Side-chain replacements in a nanobody against Activator of HSP90 ATPase

The target is Activator of HSP90 ATPase from Chryseobacterium, possibly a single domain of it: MEPITIKITILEPLQKVWDYFYHPKHIMKWNFATPNWHCPKASIDFRVGGHFNYRMECRDKSYGYDFAGTIEEIREKEYVRTKLTDGRTVEVFFNELDPEMTEIVQIFEPEHKYSREMQRMAWYAILDRFHKHVENAK

The starting nanobody, numbered sequentially along its chain, is: QVQLVQSGGGLVQAGGSLRLSCAASVRISSFFAIGWYRQAPGKQRELVADIFYDGSTNYADSGKGRFTISRDNAKNTVYLQMNRLKPEDTAVYYCHAFLAGFGSKDAWGQGTQVTVSS

Here is the predicted structure of the unmutated complex.
């Protein structure tokens, strides 16, 4: 299906943004859309052909699922492409706007059965949580 | 195993009002969004209204100013109040919940017929 693009600007250096986006201990702190969800476990074999699995759960444990896939391409501090277990492609671009400012552009294939606008909003909410996480960490 | 059980609906004269209800099997505060879609015969399913986890709302133009979405967290229930109904509002109305981000999951209610007669 036609992919969806979201983007965000982060007032942090590219190296920090890159490291925090792909490190499991950070992923567990930002990889959820709303306060009633969390990511209690994250694993990623960060190499071409590596697998990742992020466990997503409601905090009351009433429901959960795995967000998982395989890394298809890495260009160090520039670009990562992944294939989700359902075959959808996700691309993430990292653009250095200046030494203290990084833009992330995320392009993902939406699930066919669900509202495109809802998916854009939910994926953006997660990306914005990442933004706040990386800017507040020391 | 999220379940959405709908109630309300039925036949009403133009200008009348109906309230649709949707009860969830989990806390509705766990949804990213929950709301209502509708599908008229021969048409595609379209958004009517959503309420988001933070309480903000979104309305399609077709019902803006006439329809109100609200929630009761204690009853795990979302409501669509539909006023000044028109024959064009005749459709099957579906409750829909969108649960989470990257690996999105959703749930659909069984559907409720709303028929507006002139």
């Amino acid at each position: 299906m036609e992919p969806i693009t979201i983007k965000i600007t982060i007032l942090e250096p590219l190296q920090k943004v890159w490291d925090y986006f792909y490190h499991p201990k950070h992923i567990m702190k930002w990889n959820f859309a709303t306060p009633n969800w969390h990511c209690p476990k994250a694993s990623i074999d960060f190499r071409v052909g590596g697998h990742f699995n992020y466990r997503m759960e409601c905090r009351d444990k009433s429901y959960g699922y795995d967000f998982a896939g395989t890394i298809e391409e890495i260009r160090e501090k520039e670009y990562v492409r992944t294939k989700l277990t359902d075959g959808r492609t996700v691309e993430v671009f990292f653009n250095e706007l200046d030494p203290e400012m990084t833009e992330i552009v995320q392009i993902f294939e939406p699930e066919h059965k669900y509202s495109r606008e809802m998916q854009r909003m939910a994926w953006y909410a997660i990306l914005d949580r990442f933004h706040k996480h990386v800017e507040n960490a020391k | 195993q999220v379940q959405l059980v709908q109630s309300g609906g039925g036949l009403v004269q133009a200008g009348g009002s109906l309230r649709l209800s949707c009860a969830a099997s989990v806390r509705i505060s766990s949804f990213f969004a929950i709301g209502w879609y509708r599908q008229a015969p021969g048409k595609q399913r379209e958004l009517v209204a959503d309420i988001f986890y933070d309480g903000s709302t979104n309305y399609a133009d077709s019902g803006k100013g006439r329809f109100t979405i609200s929630r009761d967290n204690a009853k795990n229930t979302v409501y669509l109040q539909m006023n000044r109904l028109k024959p064009e509002d005749t459709a099957v109305y579906y409750c829909h919940a969108f649960l989470a981000g990257f690996g999105s999951k959703d749930a659909w209610g069984q559907g409720t017929q709303v028929t507006v007669s002139s």

All structures and binding outcomes here come from computation, and none has been measured.

What is the predicted binding outcome of Y53R, in CDR2 of the starting nanobody? A large reduction. The binder's Y53 rests against the target loop residues T34 and P35, whereas with arginine the complex cannot be modelled with confidence. There are no new contacts to compare, but a flexible, charged side chain is plausibly a poor substitute for a flat ring beside proline. The starting sequence remains the template, meaning the best design so far, on which each new candidate is built and against which it is judged.

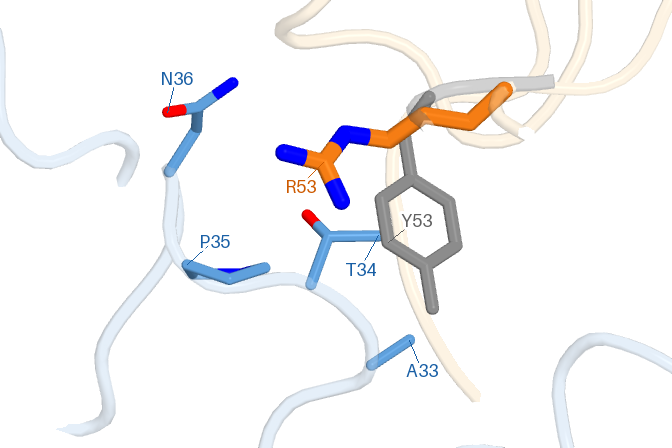
Y53R beside target residues T34 and P35, with the old side chain in gray, the new one in orange and the target's residues in blue. These views use one predicted model apiece and draw its polar contacts as dashes; the text counts only contacts that most of the models share.

For the D50Y candidate, also in CDR2, in which direction does predicted binding move? There is no directional change. Aspartate only grazes the target's M118, while tyrosine lies against both M118 and M121 on a target helix. Elsewhere, the binder's F98 loses touch with target Q119. An aromatic ring is a reasonable partner for methionine, but the added contact brings no net benefit, and D50 stays.

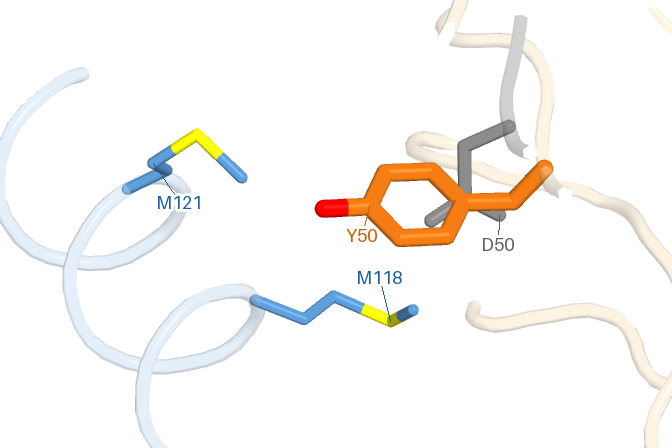
D50Y with target residues M118 and M121.

Does F102V, in CDR3, make this nanobody a better binder in the prediction? No, a worse one. Phenylalanine sits among the target's F67, W123 and I126, a hydrophobic cluster where strand meets helix. Valine reaches the same residues and adds a backbone hydrogen bond to target Y65, but the binder loses the contact from F98 to Q119 and the backbone hydrogen bond from S104 to E111. A small branched side chain probably fills this space less well than a ring. The template keeps F102.

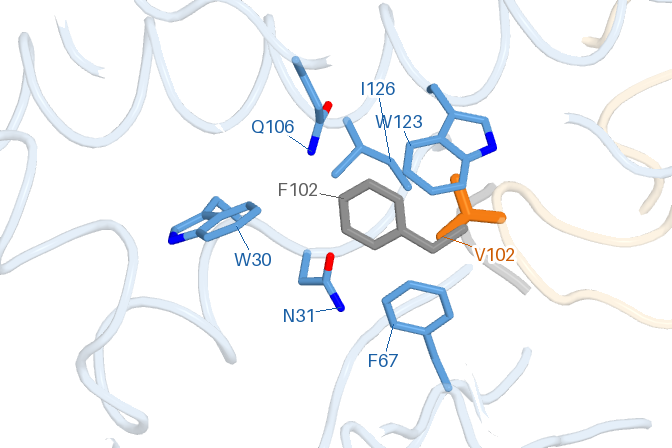
F102V among target residues F67, W123 and I126.

Is G103V, in CDR3, expected to improve, impair or maintain binding? It likely improves it. Glycine makes only glancing contact with the target's Y65, R88 and E111, whereas valine settles against the Y65 ring. Its neighbors benefit too: the binder's F102 gains contact with M56 and a backbone hydrogen bond to R88, and S104 gains a hydrogen bond to E111. The binder's F98 and A100 draw away from Q119 and W37, respectively. Valine may both cover a nonpolar surface and steady the loop, since it allows fewer backbone conformations than glycine. G103V joins the template.

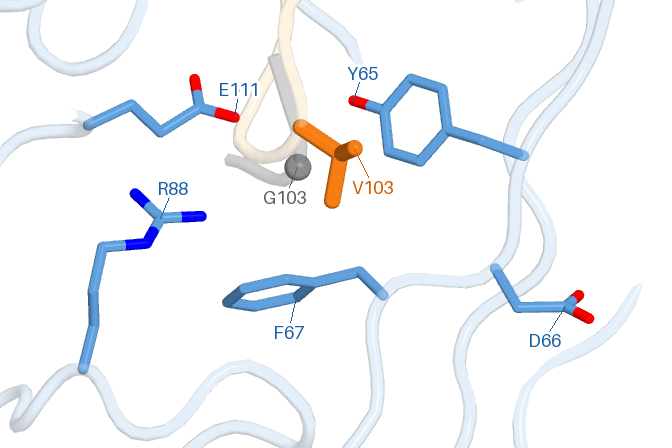
G103V near target residues Y65, R88 and E111.

What does the model give as the binding outcome of G101S, in CDR3? A reduction. Glycine lies close to the target's Y65, A122, W123 and I126 with little direct contact. Serine presses against Y65 and hydrogen-bonds to it, and the binder's R27 forms a salt bridge with target D60. However, the binder's F102 loses its backbone hydrogen bond to Y65. The loop may need glycine's small size or backbone freedom here to seat the next residue, so that new polar contacts do not repay the disturbance. G101 is retained.

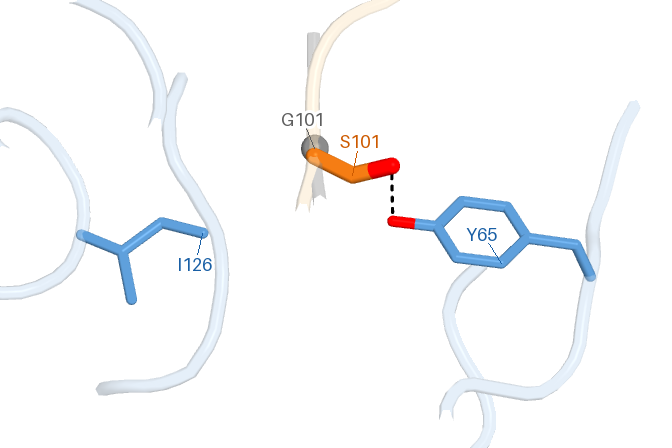
G101S with target residues Y65 and I126.

For R27E, in CDR1, what is the direction of any change in computed binding? Neither up nor down. In the current template, arginine scarcely reaches the target's D60. Glutamate touches it, bringing two negative charges close together. That would ordinarily be unfavorable, so the tolerance suggests that this pairing contributes little, perhaps because water screens the charges. The template keeps R27.

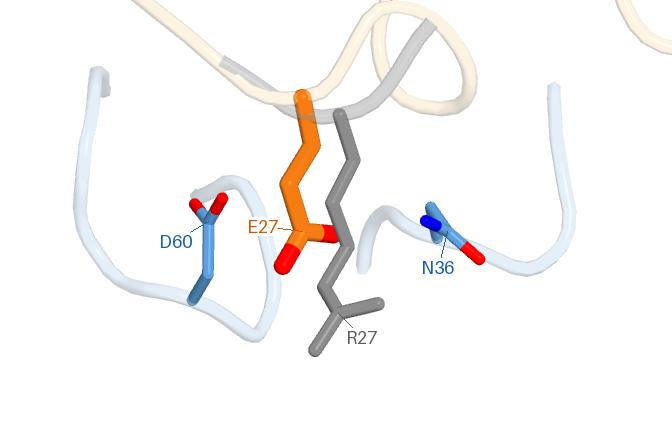
R27E near target residues N36 and D60.

Is the nanobody predicted to be a better binder with K105S, in CDR3? No, it is about the same. Lysine lies against the target loop residue Y63. Serine preserves that contact and adds a hydrogen bond to it. A bond that replaces one with water often gains little, which may be the case here. The replacement is not carried forward.

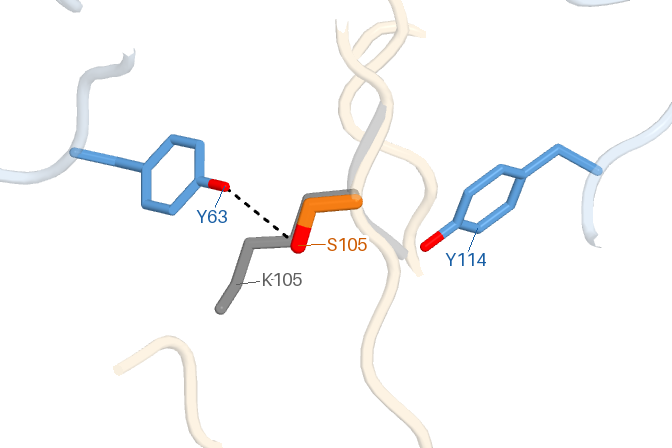
K105S near target residues Y63 and Y114.

Would Y53L, in CDR2, improve, impair or maintain modelled binding? It likely impairs it, by a large margin. Tyrosine covers the target's T34 and P35, but leucine reaches only T34. The binder's F102 also loses contact with target N31. Hydrophobicity alone seems insufficient: aromatic faces stack well against proline rings, and leucine offers no such face. The template is unchanged.

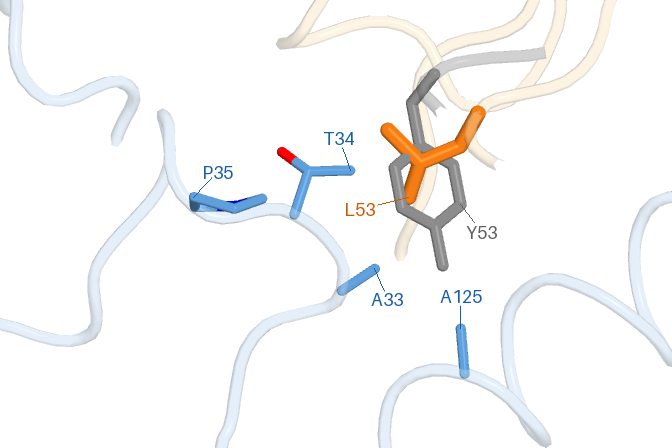
Y53L beside target residues T34 and P35.

What is the expected binding outcome of Y53W? An improvement. Tryptophan contacts the same target residues as tyrosine, T34 and P35, and the binder's R27 comes into contact with D60. Because the partners at position 53 are unchanged, they do not explain the gain on their own. A broader ring system may cover them more fully, which would fit the losses with arginine and leucine. Y53W enters the template alongside G103V.

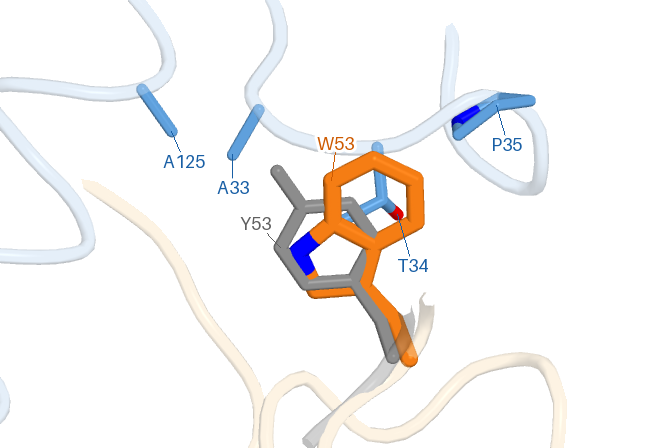
Y53W beside target residues T34 and P35.

For the candidate combining F102Q and V103G in CDR3, which way does predicted binding go? Downward, and steeply. Glutamine still meets the target's F67, W123 and I126, keeps the backbone hydrogen bond to R88 and forms a hydrogen bond to N31. It lacks phenylalanine's contact with M56 and backbone bond to Y65, and glycine at 103 only brushes the Y65 ring that valine covered. The binder's S104 loses its hydrogen bonds to E111, although S30 and F98 pick up contacts with target C58 and Q119. Removing a ring from a hydrophobic site and undoing an earlier gain could both hurt, but their shares cannot be separated. Neither replacement is kept.

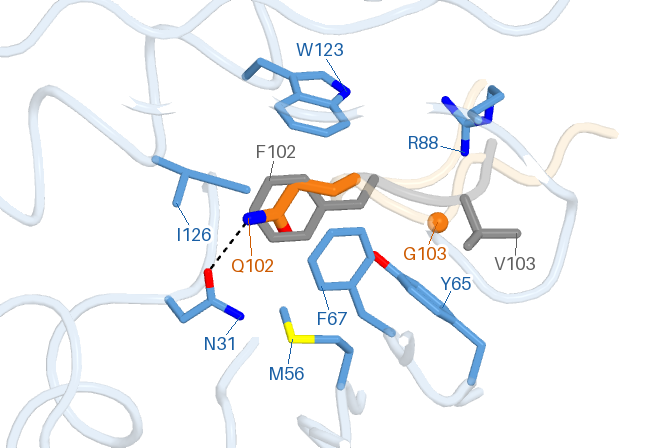
F102Q and V103G among target residues N31, Y65, F67, W123 and I126.

Does S29A, in CDR1, yield a better binder by computation? No, it makes no real difference. Serine and alanine both hydrogen-bond to the target's N36 through the backbone. That bond does not need the serine hydroxyl, which probably explains why removing it matters so little. S29 stays in the template.

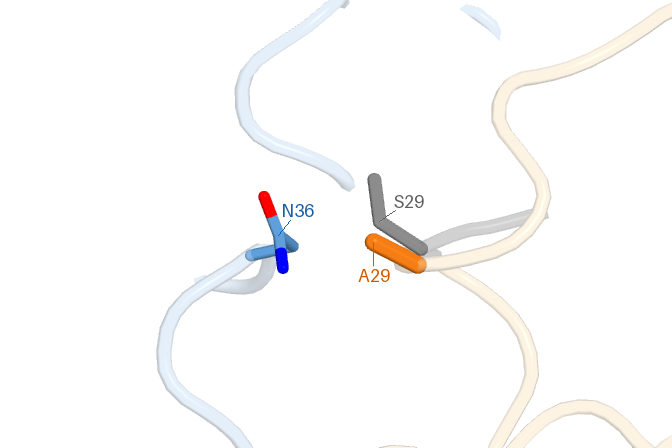
S29A with target residue N36.

Should G101Y, in CDR3, be expected to improve, impair or maintain binding? It likely impairs it severely. Where glycine only skims the target's Y65, A122 and W123, tyrosine pushes against target A33, M56 and I126 and makes a backbone hydrogen bond to W123. Meanwhile the binder's F102 loses M56, and S104 loses its backbone hydrogen bonds to E111 and Y114. As with serine, a side chain here appears to win contacts for itself while displacing the rest of the loop. The template keeps glycine.

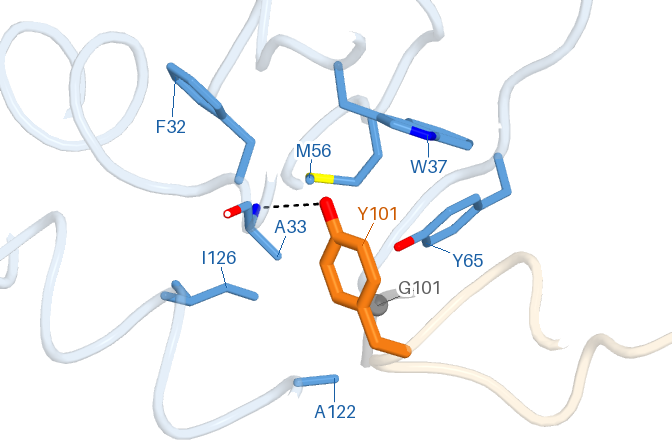
G101Y among target residues A33, M56, Y65 and I126.

What is the computed binding outcome of F32V, in CDR1? A large reduction. The binder's phenylalanine spans the target's A33 and T34 on a loop and M121 and A122 on a helix. Valine retains only A122. The binder's F52 also loses target M118, while A100 regains W37. Valine is probably too short to bridge loop and helix, so F32 is retained.

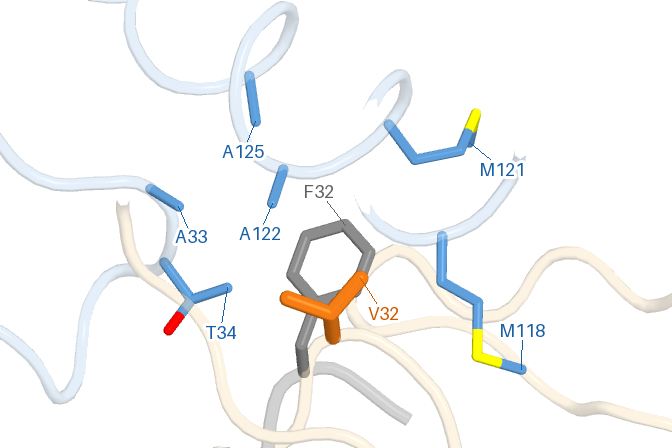
F32V among target residues A33, T34, M121 and A122.

With A100G and F102Y together in CDR3, what direction does predicted binding take? Upward: it improves. Alanine at 100 only grazes the target's A33, W37, Y65 and A122, and glycine keeps just a faint contact with A122. Tyrosine at 102 preserves phenylalanine's contacts with N31, M56, F67, W123 and I126 and its backbone hydrogen bonds to Y65 and R88, while adding a hydrogen bond to N31. The gain could come from that bond, from extra backbone freedom at 100, or from both. The two replacements enter the template together.

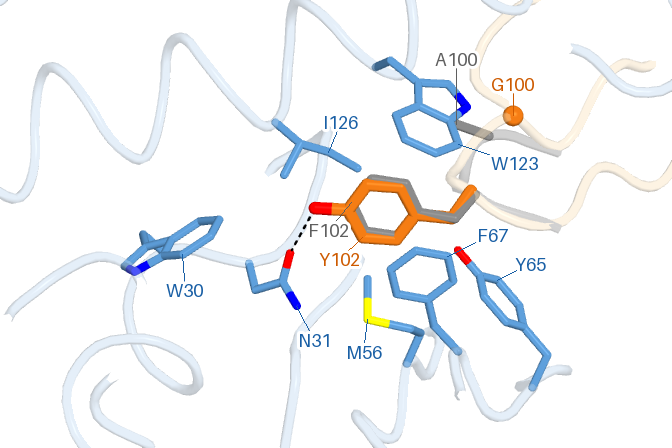
A100G and F102Y with target residues N31, M56, Y65, F67, W123 and I126.

Does K105M, in CDR3, make a better binder in the model? No, it performs much the same. Methionine lies against the target's Y63 just as lysine does. Together with the serine result, this suggests that the contact requires neither a positive charge nor a long side chain. K105 stays.

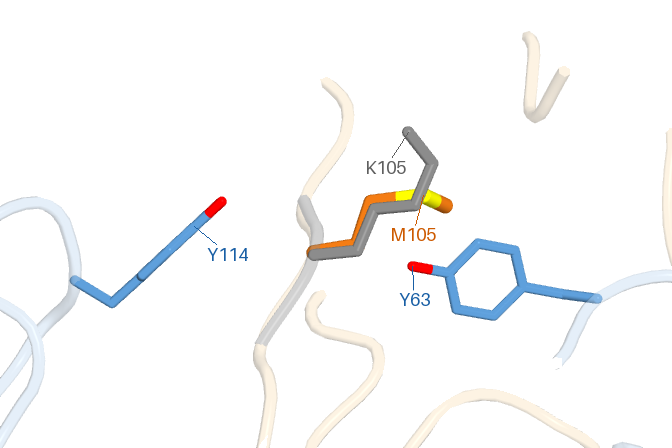
K105M near target residues Y63 and Y114.

Is Y102H, in CDR3, predicted to improve, impair or maintain binding? It likely maintains it. Histidine keeps the contacts with the target's F67, W123 and I126 and the backbone hydrogen bonds to Y65 and R88. It gives up tyrosine's contacts with M56 and N31, including the hydrogen bond to N31. That bond therefore seems dispensable, which cautions against crediting it for the previous gain. A flat aromatic ring in the hydrophobic cluster may matter more. The template keeps Y102.

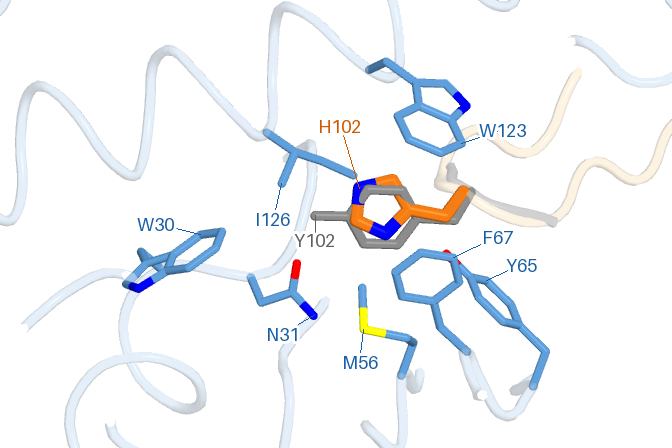
Y102H among target residues N31, M56, F67, W123 and I126.

The best design overall carries Y53W, A100G, F102Y and G103V. It is predicted to bind far better than the starting nanobody, and its interface is modelled with confidence. Its sequence is: QVQLVQSGGGLVQAGGSLRLSCAASVRISSFFAIGWYRQAPGKQRELVADIFWDGSTNYADSGKGRFTISRDNAKNTVYLQMNRLKPEDTAVYYCHAFLGGYVSKDAWGQGTQVTVSS

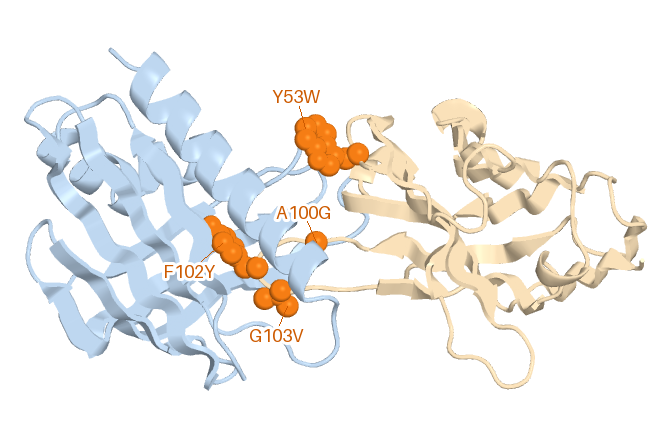
The whole final complex, with the target in pale blue, the binder in pale orange and the side chains that differ from the start as orange spheres.

For this target, the predictions favor aromatic side chains at three binder positions. Phenylalanine at 32 bridges the target's T34 loop and the helix bearing M121 and A122. A broad ring at 53, with tryptophan the best of those tried, covers T34 and P35. A ring at 102 sits among F67, W123 and I126, where tyrosine and histidine fare similarly. Around that ring, the predictions favor glycine at 101 and valine at 103 against target Y65, with the loop placed so that its backbone can hydrogen-bond to Y65 and R88 and its S104 can reach E111. Glycine at 100 belongs to the best design, though its own contribution is unresolved.

Binder positions 27, 29, 50 and 105 tolerate the replacements tried but gain nothing from them. The predictions argue against trading the rings at 32, 53 and 102 for aliphatic or flexible polar side chains, and against adding a side chain at 101, where new contacts come at the cost of hydrogen bonds made by the rest of the loop.